# Mutating a minibinder against a Paenibacillus IDEAL domain-containing protein

The target was an IDEAL domain-containing protein from Paenibacillus.

Target sequence: MALMVAQVHRQLAEIVHMNTTKEGFLVLGKPELKWVMQLLRVNYALVYQHDSLKELSLVAYEMGDAEWLHSLCAEIEKLETEVIKL

Starting minibinder: MSNEEILEELLSLELSDSDVLDEEATERVIKAASPKVQRKFRKLVREHRKIIKKVRRKVKDKKKSRRLVRAVLRVLYRLMRIVFIQALGNN

Co-folded model of the target and the binder:
């Protein structure tokens, strides 16, 4: 499975890039910390929604429901290919 | 119920490995949430009840059927937990 870089990962990388001191320390002010915490909540939802769809796809596969499996695979592909806006 | 108690109950339900929806515990969690979250919870429960019915109808091997229902319930409570955490983040 190819790892997709979602907008949440790009924004986290930007925060680190812009807030790392010359000594290599990540220093966050209050606004940046709030932004990071929101990004963590988005990442939480992404990971567990993806896990849940994959778990349901295994259920559909094991019960031989090809139509439902196809639908779940389409949902998984959509999640893996879409940029999630914050 | 406090927000911590709701999250603990949802995690407990997710990890219970039950093949029967715990109606009382699920309703207790739903009623403790805000009206907007309650609507989302009830939608998730409806959708997963339909999935459970399909599994029980189509899967003849009772052992396999129970295993698949356990997976569906695990997904239900995990998705409920996600909905709840996202609602807390909007406060």
């Amino acid at each position: 499975m190819a790892l997709m870089v979602a907008q949440v990962h790009r924004q986290l990388a930007e925060i680190v890039h812009m807030n790392t001191t010359k000594e290599g320390f990540l220093v966050l002010g209050k606004p940046e910390l709030k932004w990071v915490m929101q990004l963590l909540r988005v990442n939480y939802a992404l990971v567990y929604q993806h896990d849940s769809l994959k778990e349901l796809s295994l259920v559909a596969y094991e019960m031989g429901d090809a139509e439902w499996l196809h639908s779940l695979c389409a949902e998984i592909e959509k999640l893996e290919t879409e940029v999630i806006k914050l | 119920m406090s927000n911590e108690e709701i999250l603990e109950e949802l995690l407990s339900l997710e990890l219970s490995d039950s093949d029967v929806l715990d109606e009382e515990a699920t309703e207790r969690v739903i009623k403790a949430a805000s009206p907007k979250v309650q609507r989302k919870f009830r939608k998730l429960v409806r959708e997963h009840r339909k999935i459970i019915k399909k599994v029980r109808r189509k899967v003849k091997d009772k052992k396999k059927s129970r295993r698949l229902v356990r997976a569906v319930l695990r997904v239900l409570y995990r998705l409920m937990r996600i909905v709840f955490i996202q609602a807390l983040g909007n406060n």

All structures and binding effects described here, however plausible, were computed and not measured.

## Leu79Gln

Against the starting design, Leu79Gln was predicted to give a better binder. Leu79, on the binder's fourth helix, had rested against target Ser52. Glutamine kept that contact and added a hydrogen bond to target Gln49, while binder Ile85 gained packing against target Arg41. An amide probably suited this polar patch better than a hydrocarbon. The candidate became the incumbent, the best design so far and the base for further mutations.

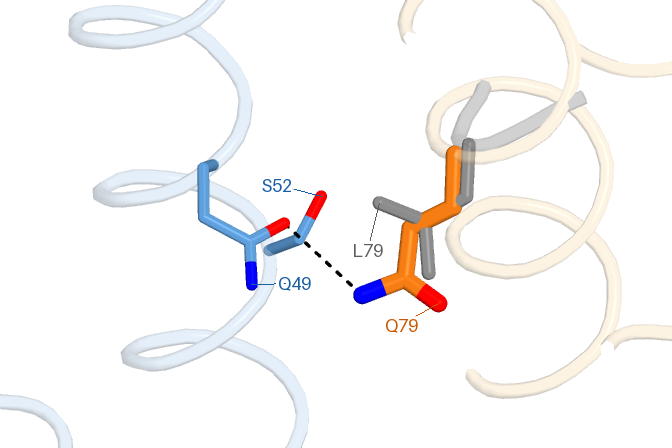
Leu79Gln beside target Gln49 and Ser52, with the old side chain gray, the new one orange and target residues blue. Throughout, dashed lines are the polar contacts of just the one model drawn; the text follows the consensus of the predictions, so the two can differ.

## Lys64Arg/Arg67Gln/Ile82Thr

Put simply, Lys64Arg/Arg67Gln/Ile82Thr made the modelled binder hold less tightly, and it was discarded. Arg64 formed a salt bridge with target Glu62 but lost the lysine's hydrogen bond to that residue's backbone, and Gln67 gave up the arginine's salt bridge there. Ile82 had packed against target Ala45, Tyr48 and Gln49, whereas the smaller, more polar threonine reached Tyr44 and Ala45. Poorer packing was a plausible cause, though no mutation was isolated.

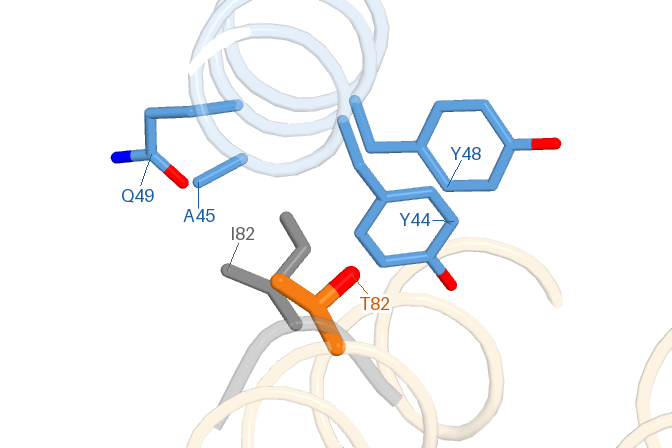
Ile82Thr with target Tyr44, Ala45, Tyr48 and Gln49.

## Lys64Arg/Arg74Asn/Gln86Trp

Per the model, Lys64Arg/Arg74Asn/Gln86Trp probably lowered affinity, so the incumbent stayed. Arg64 kept the backbone hydrogen bond to target Glu62 but no longer packed against it. The short, neutral Asn74 lost the salt bridge to target Glu55, and binder Ala71 also left that glutamate. Trp86 exchanged the glutamine's contact with target Ala45 for packing on the target's Val42 and Leu86, which apparently did not make up for the losses.

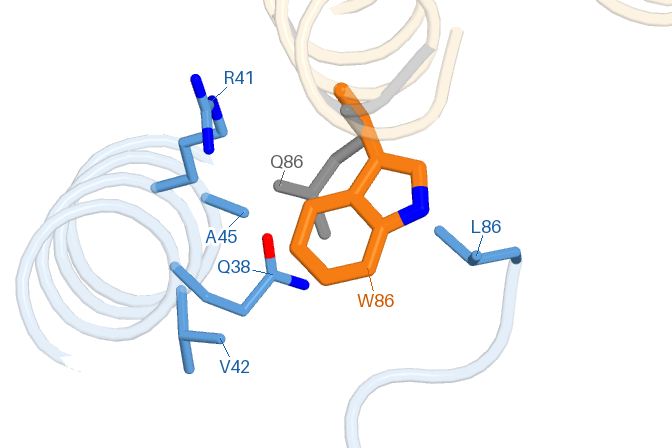
Gln86Trp with the target's Arg41, Val42, Ala45 and Leu86.

## Val75Tyr/Ile82Tyr/Ile85Trp

Against the incumbent, Val75Tyr/Ile82Tyr/Ile85Trp was predicted to give a far poorer binder and was rejected. The original residues lined one face of the fourth helix: Val75 against target Ser52, Glu55 and Leu56; Ile82 against Ala45, Tyr48 and Gln49; and Ile85 against Arg41 and Tyr44. The mutant could not be placed reliably on the target, so its contacts were unknown. The aromatic rings may have been too bulky for closely fitted helices.

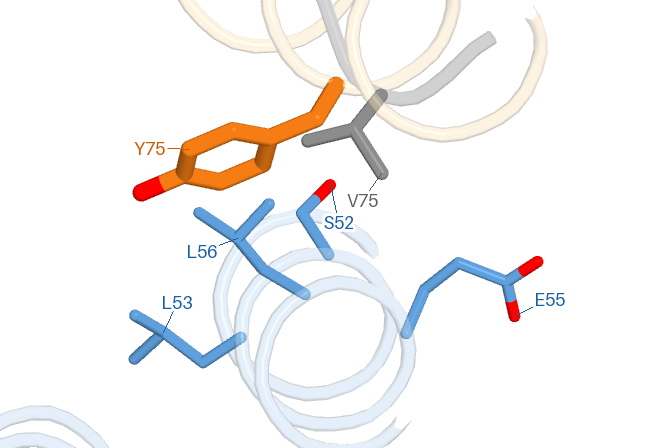
Val75Tyr with target Ser52, Leu53, Glu55 and Leu56.

## Lys54Arg

In short, Lys54Arg left the predicted grip about as before and was not retained. On the binder's third helix, both side chains lay against target Met63 and formed a salt bridge with target Asp65. Each offers a long aliphatic stem and a positive tip, which probably made them interchangeable here.

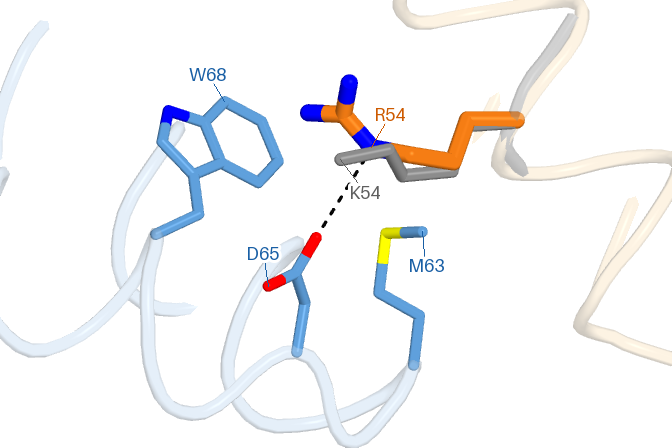
Lys54Arg with target Met63, Asp65 and Trp68.

## Arg78Asn

Per the model, Arg78Asn probably did little to affinity, and the incumbent kept arginine. Arg78 had packed on target Tyr48 and paired with target Glu55. Asparagine lost the salt bridge but preserved the packing and hydrogen-bonded to the target's Tyr48 backbone and Ser52. These bonds may have compensated for the missing charge. Binder Ile85 also left target Arg41, without evident cost.

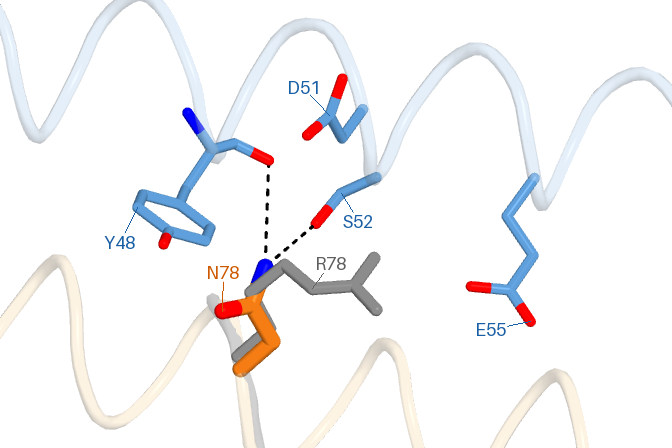
Arg78Asn with target Tyr48, Asp51, Ser52 and Glu55.

## Arg78Gln/Arg81Phe

Compared with the incumbent, Arg78Gln/Arg81Phe was predicted to bind less well and was set aside. Gln78 only grazed target Ser52 and Glu55, offering neither the arginine's salt bridge nor the asparagine's hydrogen bonds. Phe81 lay against target Tyr44 but could not replace Arg81's hydrogen bond to it. Although binder Gln79 gained a hydrogen bond to target Ser52, Ile82 and Ile85 lost some packing. Either mutation could have been responsible.

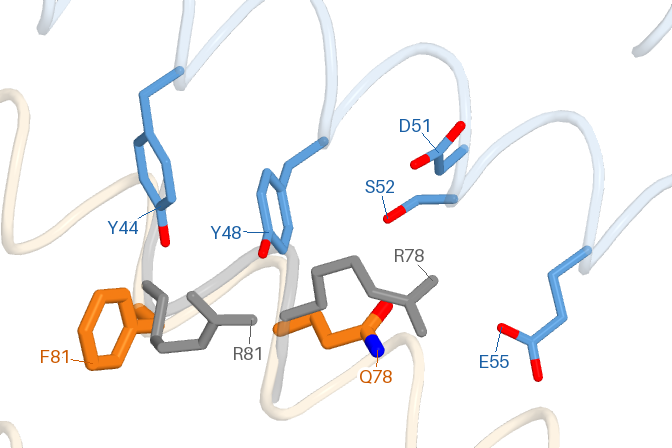
Arg78Gln/Arg81Phe with target Tyr44, Tyr48, Ser52 and Glu55.

## Glu8Gln/Val69Thr

Put simply, Glu8Gln/Val69Thr made the modelled binder hold more tightly, and this candidate became the incumbent. Neither position 8, on the first helix, nor position 69, on the fourth, made steady contact with the target before or after. Binder Gln79 gained a hydrogen bond to target Ser52, but the contacts did not explain how these mutations helped.

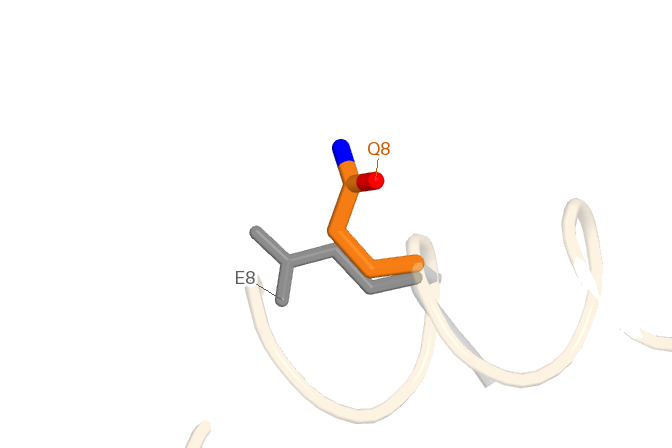
Glu8Gln, with no target residue near enough to be drawn.

## Val55Ile/Gln79Glu/Gly89Ala

According to the model, Val55Ile/Gln79Glu/Gly89Ala probably reduced affinity, and it was dropped. Ile55 extended the valine's contact with target Met63 to target Val59, and Ala89 packed against target Arg41, which glycine had only brushed. Glu79 still touched target Ser52 but lost the hydrogen bonds to it and to Gln49. A carboxylate cannot donate hydrogen bonds as an amide does and is costly to bury, making position 79 the likeliest suspect.

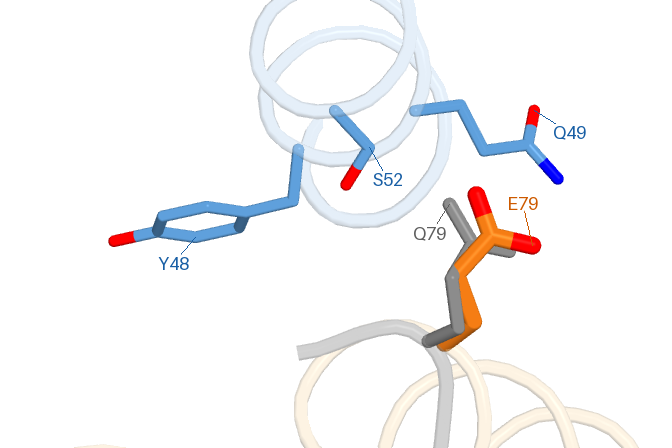
Gln79Glu with target Tyr48, Gln49 and Ser52.

## Ala71Lys/Gly89Gln

Against the incumbent, Ala71Lys/Gly89Gln was predicted to give a poorer binder and was not kept. Ala71 had sat against target Glu55, while lysine reached to target Val59 and formed a salt bridge with Glu62. Gln89 packed on target Arg41. Meanwhile, binder Arg74 lost its salt bridge to target Glu55, and Gln79 its hydrogen bond to Ser52. The new contacts seemed to come at the expense of established ones.

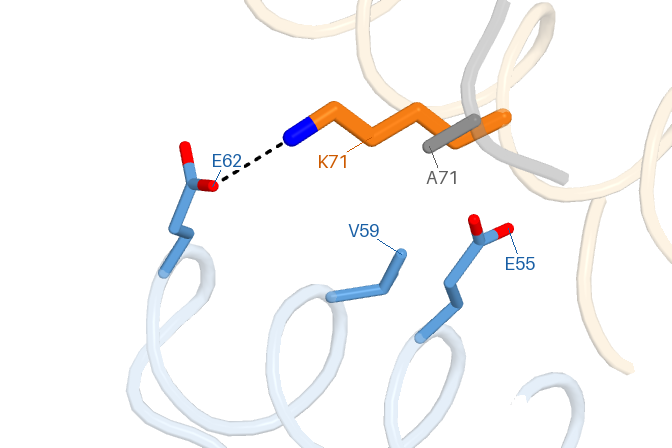
Ala71Lys with target Glu55, Val59 and Glu62.

## Gln79Tyr/Ile82Ala

In plain terms, Gln79Tyr/Ile82Ala greatly loosened the predicted hold, and the incumbent stood. Tyr79 packed against target Gln49 and Ser52 without the glutamine's hydrogen bonds. Ala82 lost the isoleucine's contacts with target Tyr48 and Gln49 and merely skimmed Tyr44 and Ala45. Removing polar pairing and hydrophobic packing on adjacent helical turns probably accounted for the large decline.

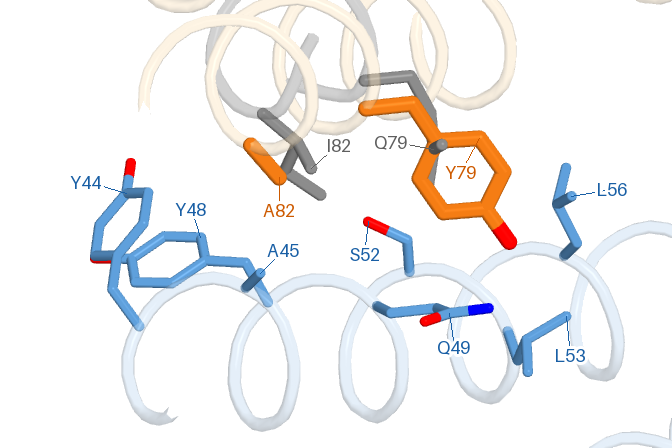
Gln79Tyr/Ile82Ala with target Tyr44, Ala45, Tyr48, Gln49 and Ser52.

## Ile82Trp/Ile85Phe/Gly89Glu

Per the model, Ile82Trp/Ile85Phe/Gly89Glu probably lowered affinity sharply, so it was rejected. Trp82 kept contact with target Tyr48 and Gln49 but traded Ala45 for Tyr44. Phe85 retained target Tyr44 and lost Arg41, with which Glu89 formed no salt bridge despite its opposite charge. The hydrogen bonds from binder Gln79 to target Ser52 and from binder Arg81 to target Tyr44 also disappeared, suggesting that the large rings disturbed the fit.

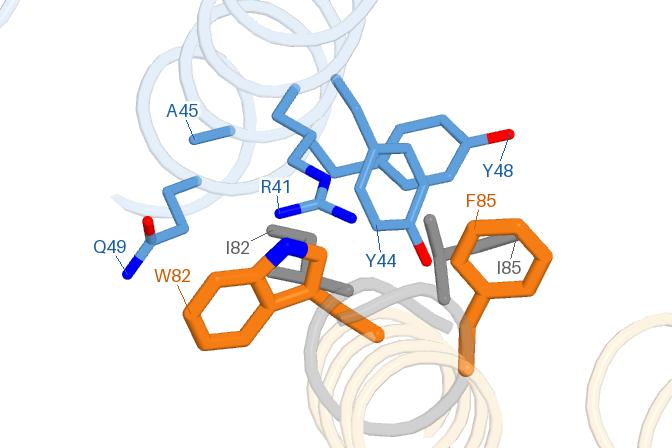
Ile82Trp/Ile85Phe with target Arg41, Tyr44, Ala45, Tyr48 and Gln49.

## Lys43Arg/Arg49Lys/Gln86Leu

Relative to the incumbent, Lys43Arg/Arg49Lys/Gln86Leu was predicted to give a better binder, and it took the incumbent's place. The swaps at binder positions 43 and 49, on the third helix, conserved charge and made no steady target contact. Where Gln86 had hardly reached target Ala45, leucine packed against both Ala45 and Arg41. This extra nonpolar contact was the most plausible source of the gain, although it was not tested alone. Binder Gln79 lost its hydrogen bond to target Ser52, which therefore seemed dispensable.

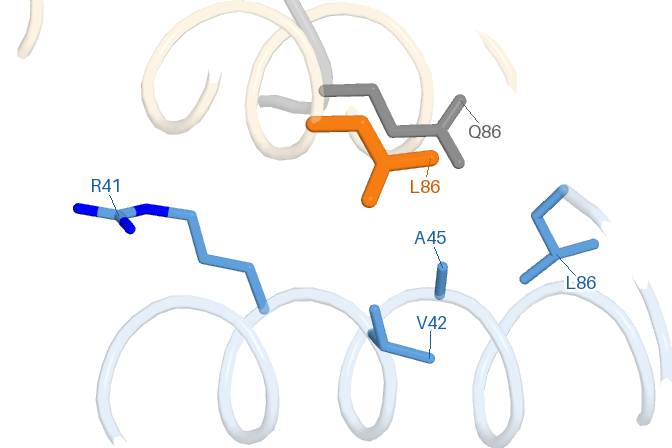
Gln86Leu with the target's Arg41, Val42, Ala45 and Leu86.

## Arg74Lys/Gly89Leu

Put simply, Arg74Lys/Gly89Leu made the modelled binder hold much less tightly, and it was discarded. Lys74 kept the positive charge but not the salt bridge to target Glu55, perhaps for want of arginine's reach. Leu89, near the binder's C-terminus, packed on target Arg41 and hydrogen-bonded to it through its own backbone, and binder Lys58 paired with target Asp65. However, binder Ala71, Ile82 and Ile85 lost contact with target Glu55, Gln49 and Arg41, respectively, suggesting a less well seated helix.

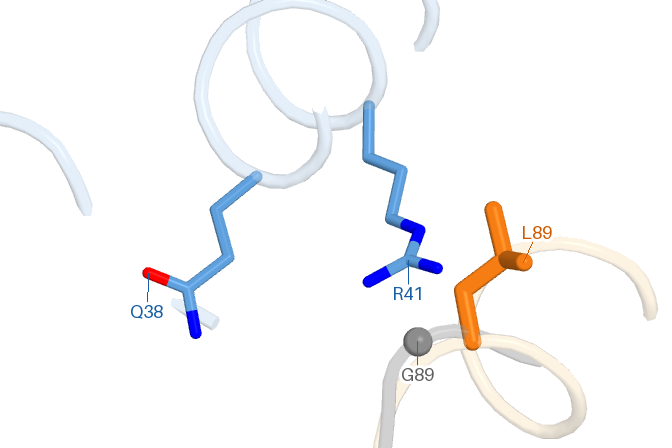
Gly89Leu with target Gln38 and Arg41.

## Ile85Tyr/Leu86Tyr/Gly89Leu

By the model's account, Ile85Tyr/Leu86Tyr/Gly89Leu probably weakened binding greatly, leaving the incumbent in place. Tyr85 kept target Tyr44 and Tyr86 kept target Ala45, but both lost Arg41, against which Leu89 now packed. Binder Ile82 also left target Ala45. Crowding at this end of the helix may have outweighed a new salt bridge from binder Lys58 to target Asp65 and a hydrogen bond from binder Arg78 to target Ser52.

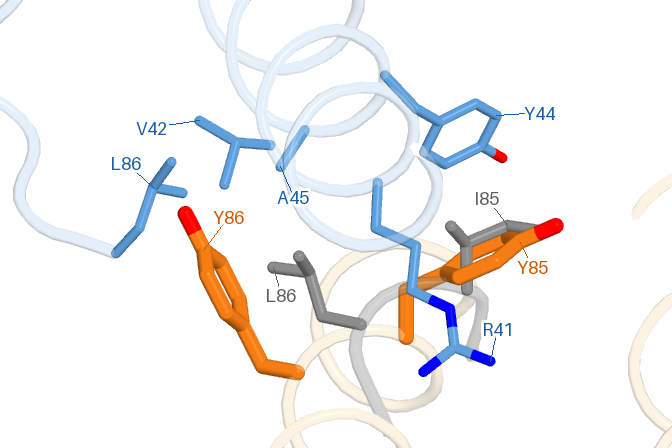
Ile85Tyr/Leu86Tyr with target Arg41, Val42, Tyr44 and Ala45.

## Val59Phe/Arg67His

Against the incumbent, Val59Phe/Arg67His was predicted to leave binding essentially unchanged and was not adopted. Phe59, in the loop before the fourth helix, added target Glu62 to the valine's contact with Met63. His67 lost the arginine's salt bridge to Glu62, while binder Lys64 formed one in place of its hydrogen bond to the Glu62 backbone. Binder Lys54 lost its contacts with target Met63 and Asp65. Gains and losses may have cancelled.

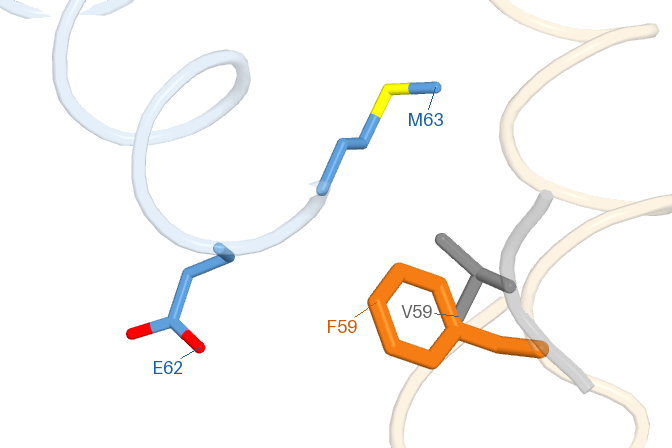
Val59Phe with target Glu62 and Met63.

## The resulting design

The best design carried Glu8Gln/Lys43Arg/Arg49Lys/Val69Thr/Leu79Gln/Gln86Leu. It was predicted to bind far better than the starting design, with a confidently modelled interface.

Final minibinder: MSNEEILQELLSLELSDSDVLDEEATERVIKAASPKVQRKFRRLVREHKKIIKKVRRKVKDKKKSRRLTRAVLRVLYRQMRIVFILALGNN

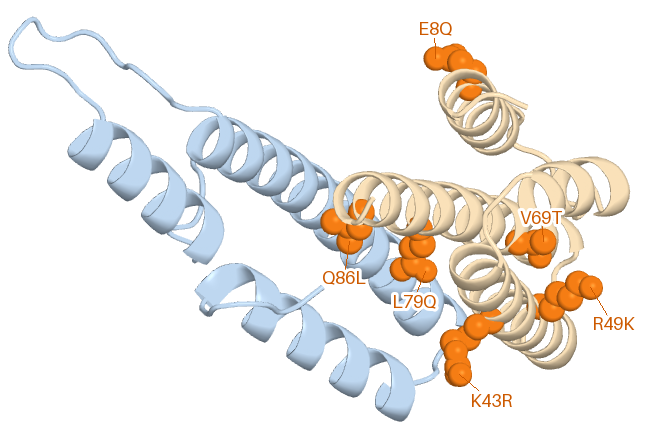
The final complex, with the target pale blue, the binder pale orange and side chains that differ from the start shown as orange spheres.

## What the target favored

The predictions favored a binder helix laid along the target from Arg41 to Glu62, with aliphatic side chains at the contact face. Binder Leu68, Ala71, Val72 and Val75 covered the stretch from target Ser52 to Glu62, and Ile82, Ile85 and Leu86 covered Arg41 to Gln49. Between them, position 79 favored a neutral amide bonded to target Gln49, the only gain traced to a single mutation.

Basic side chains lined the edges, with binder Arg74 pairing with target Glu55 and Arg81 hydrogen-bonding to target Tyr44. Position 78 accepted arginine or asparagine, and position 54 lysine or arginine. Binder Ile51, Val55 and Val59 packed around target Met63 and Trp68, and the nearby contacts with Glu62 appeared open to rearrangement.

The predictions disfavored candidates with aromatic residues at binder positions 75, 79, 81, 82, 85 or 86, a smaller residue at 82, glutamate at 79, arginine at 64, lysine at 71, or replacements for Arg74 or Gly89. Those mutations all came in combinations, so their individual costs remained uncertain. Overall, the models favored added contacts that left the existing fit intact.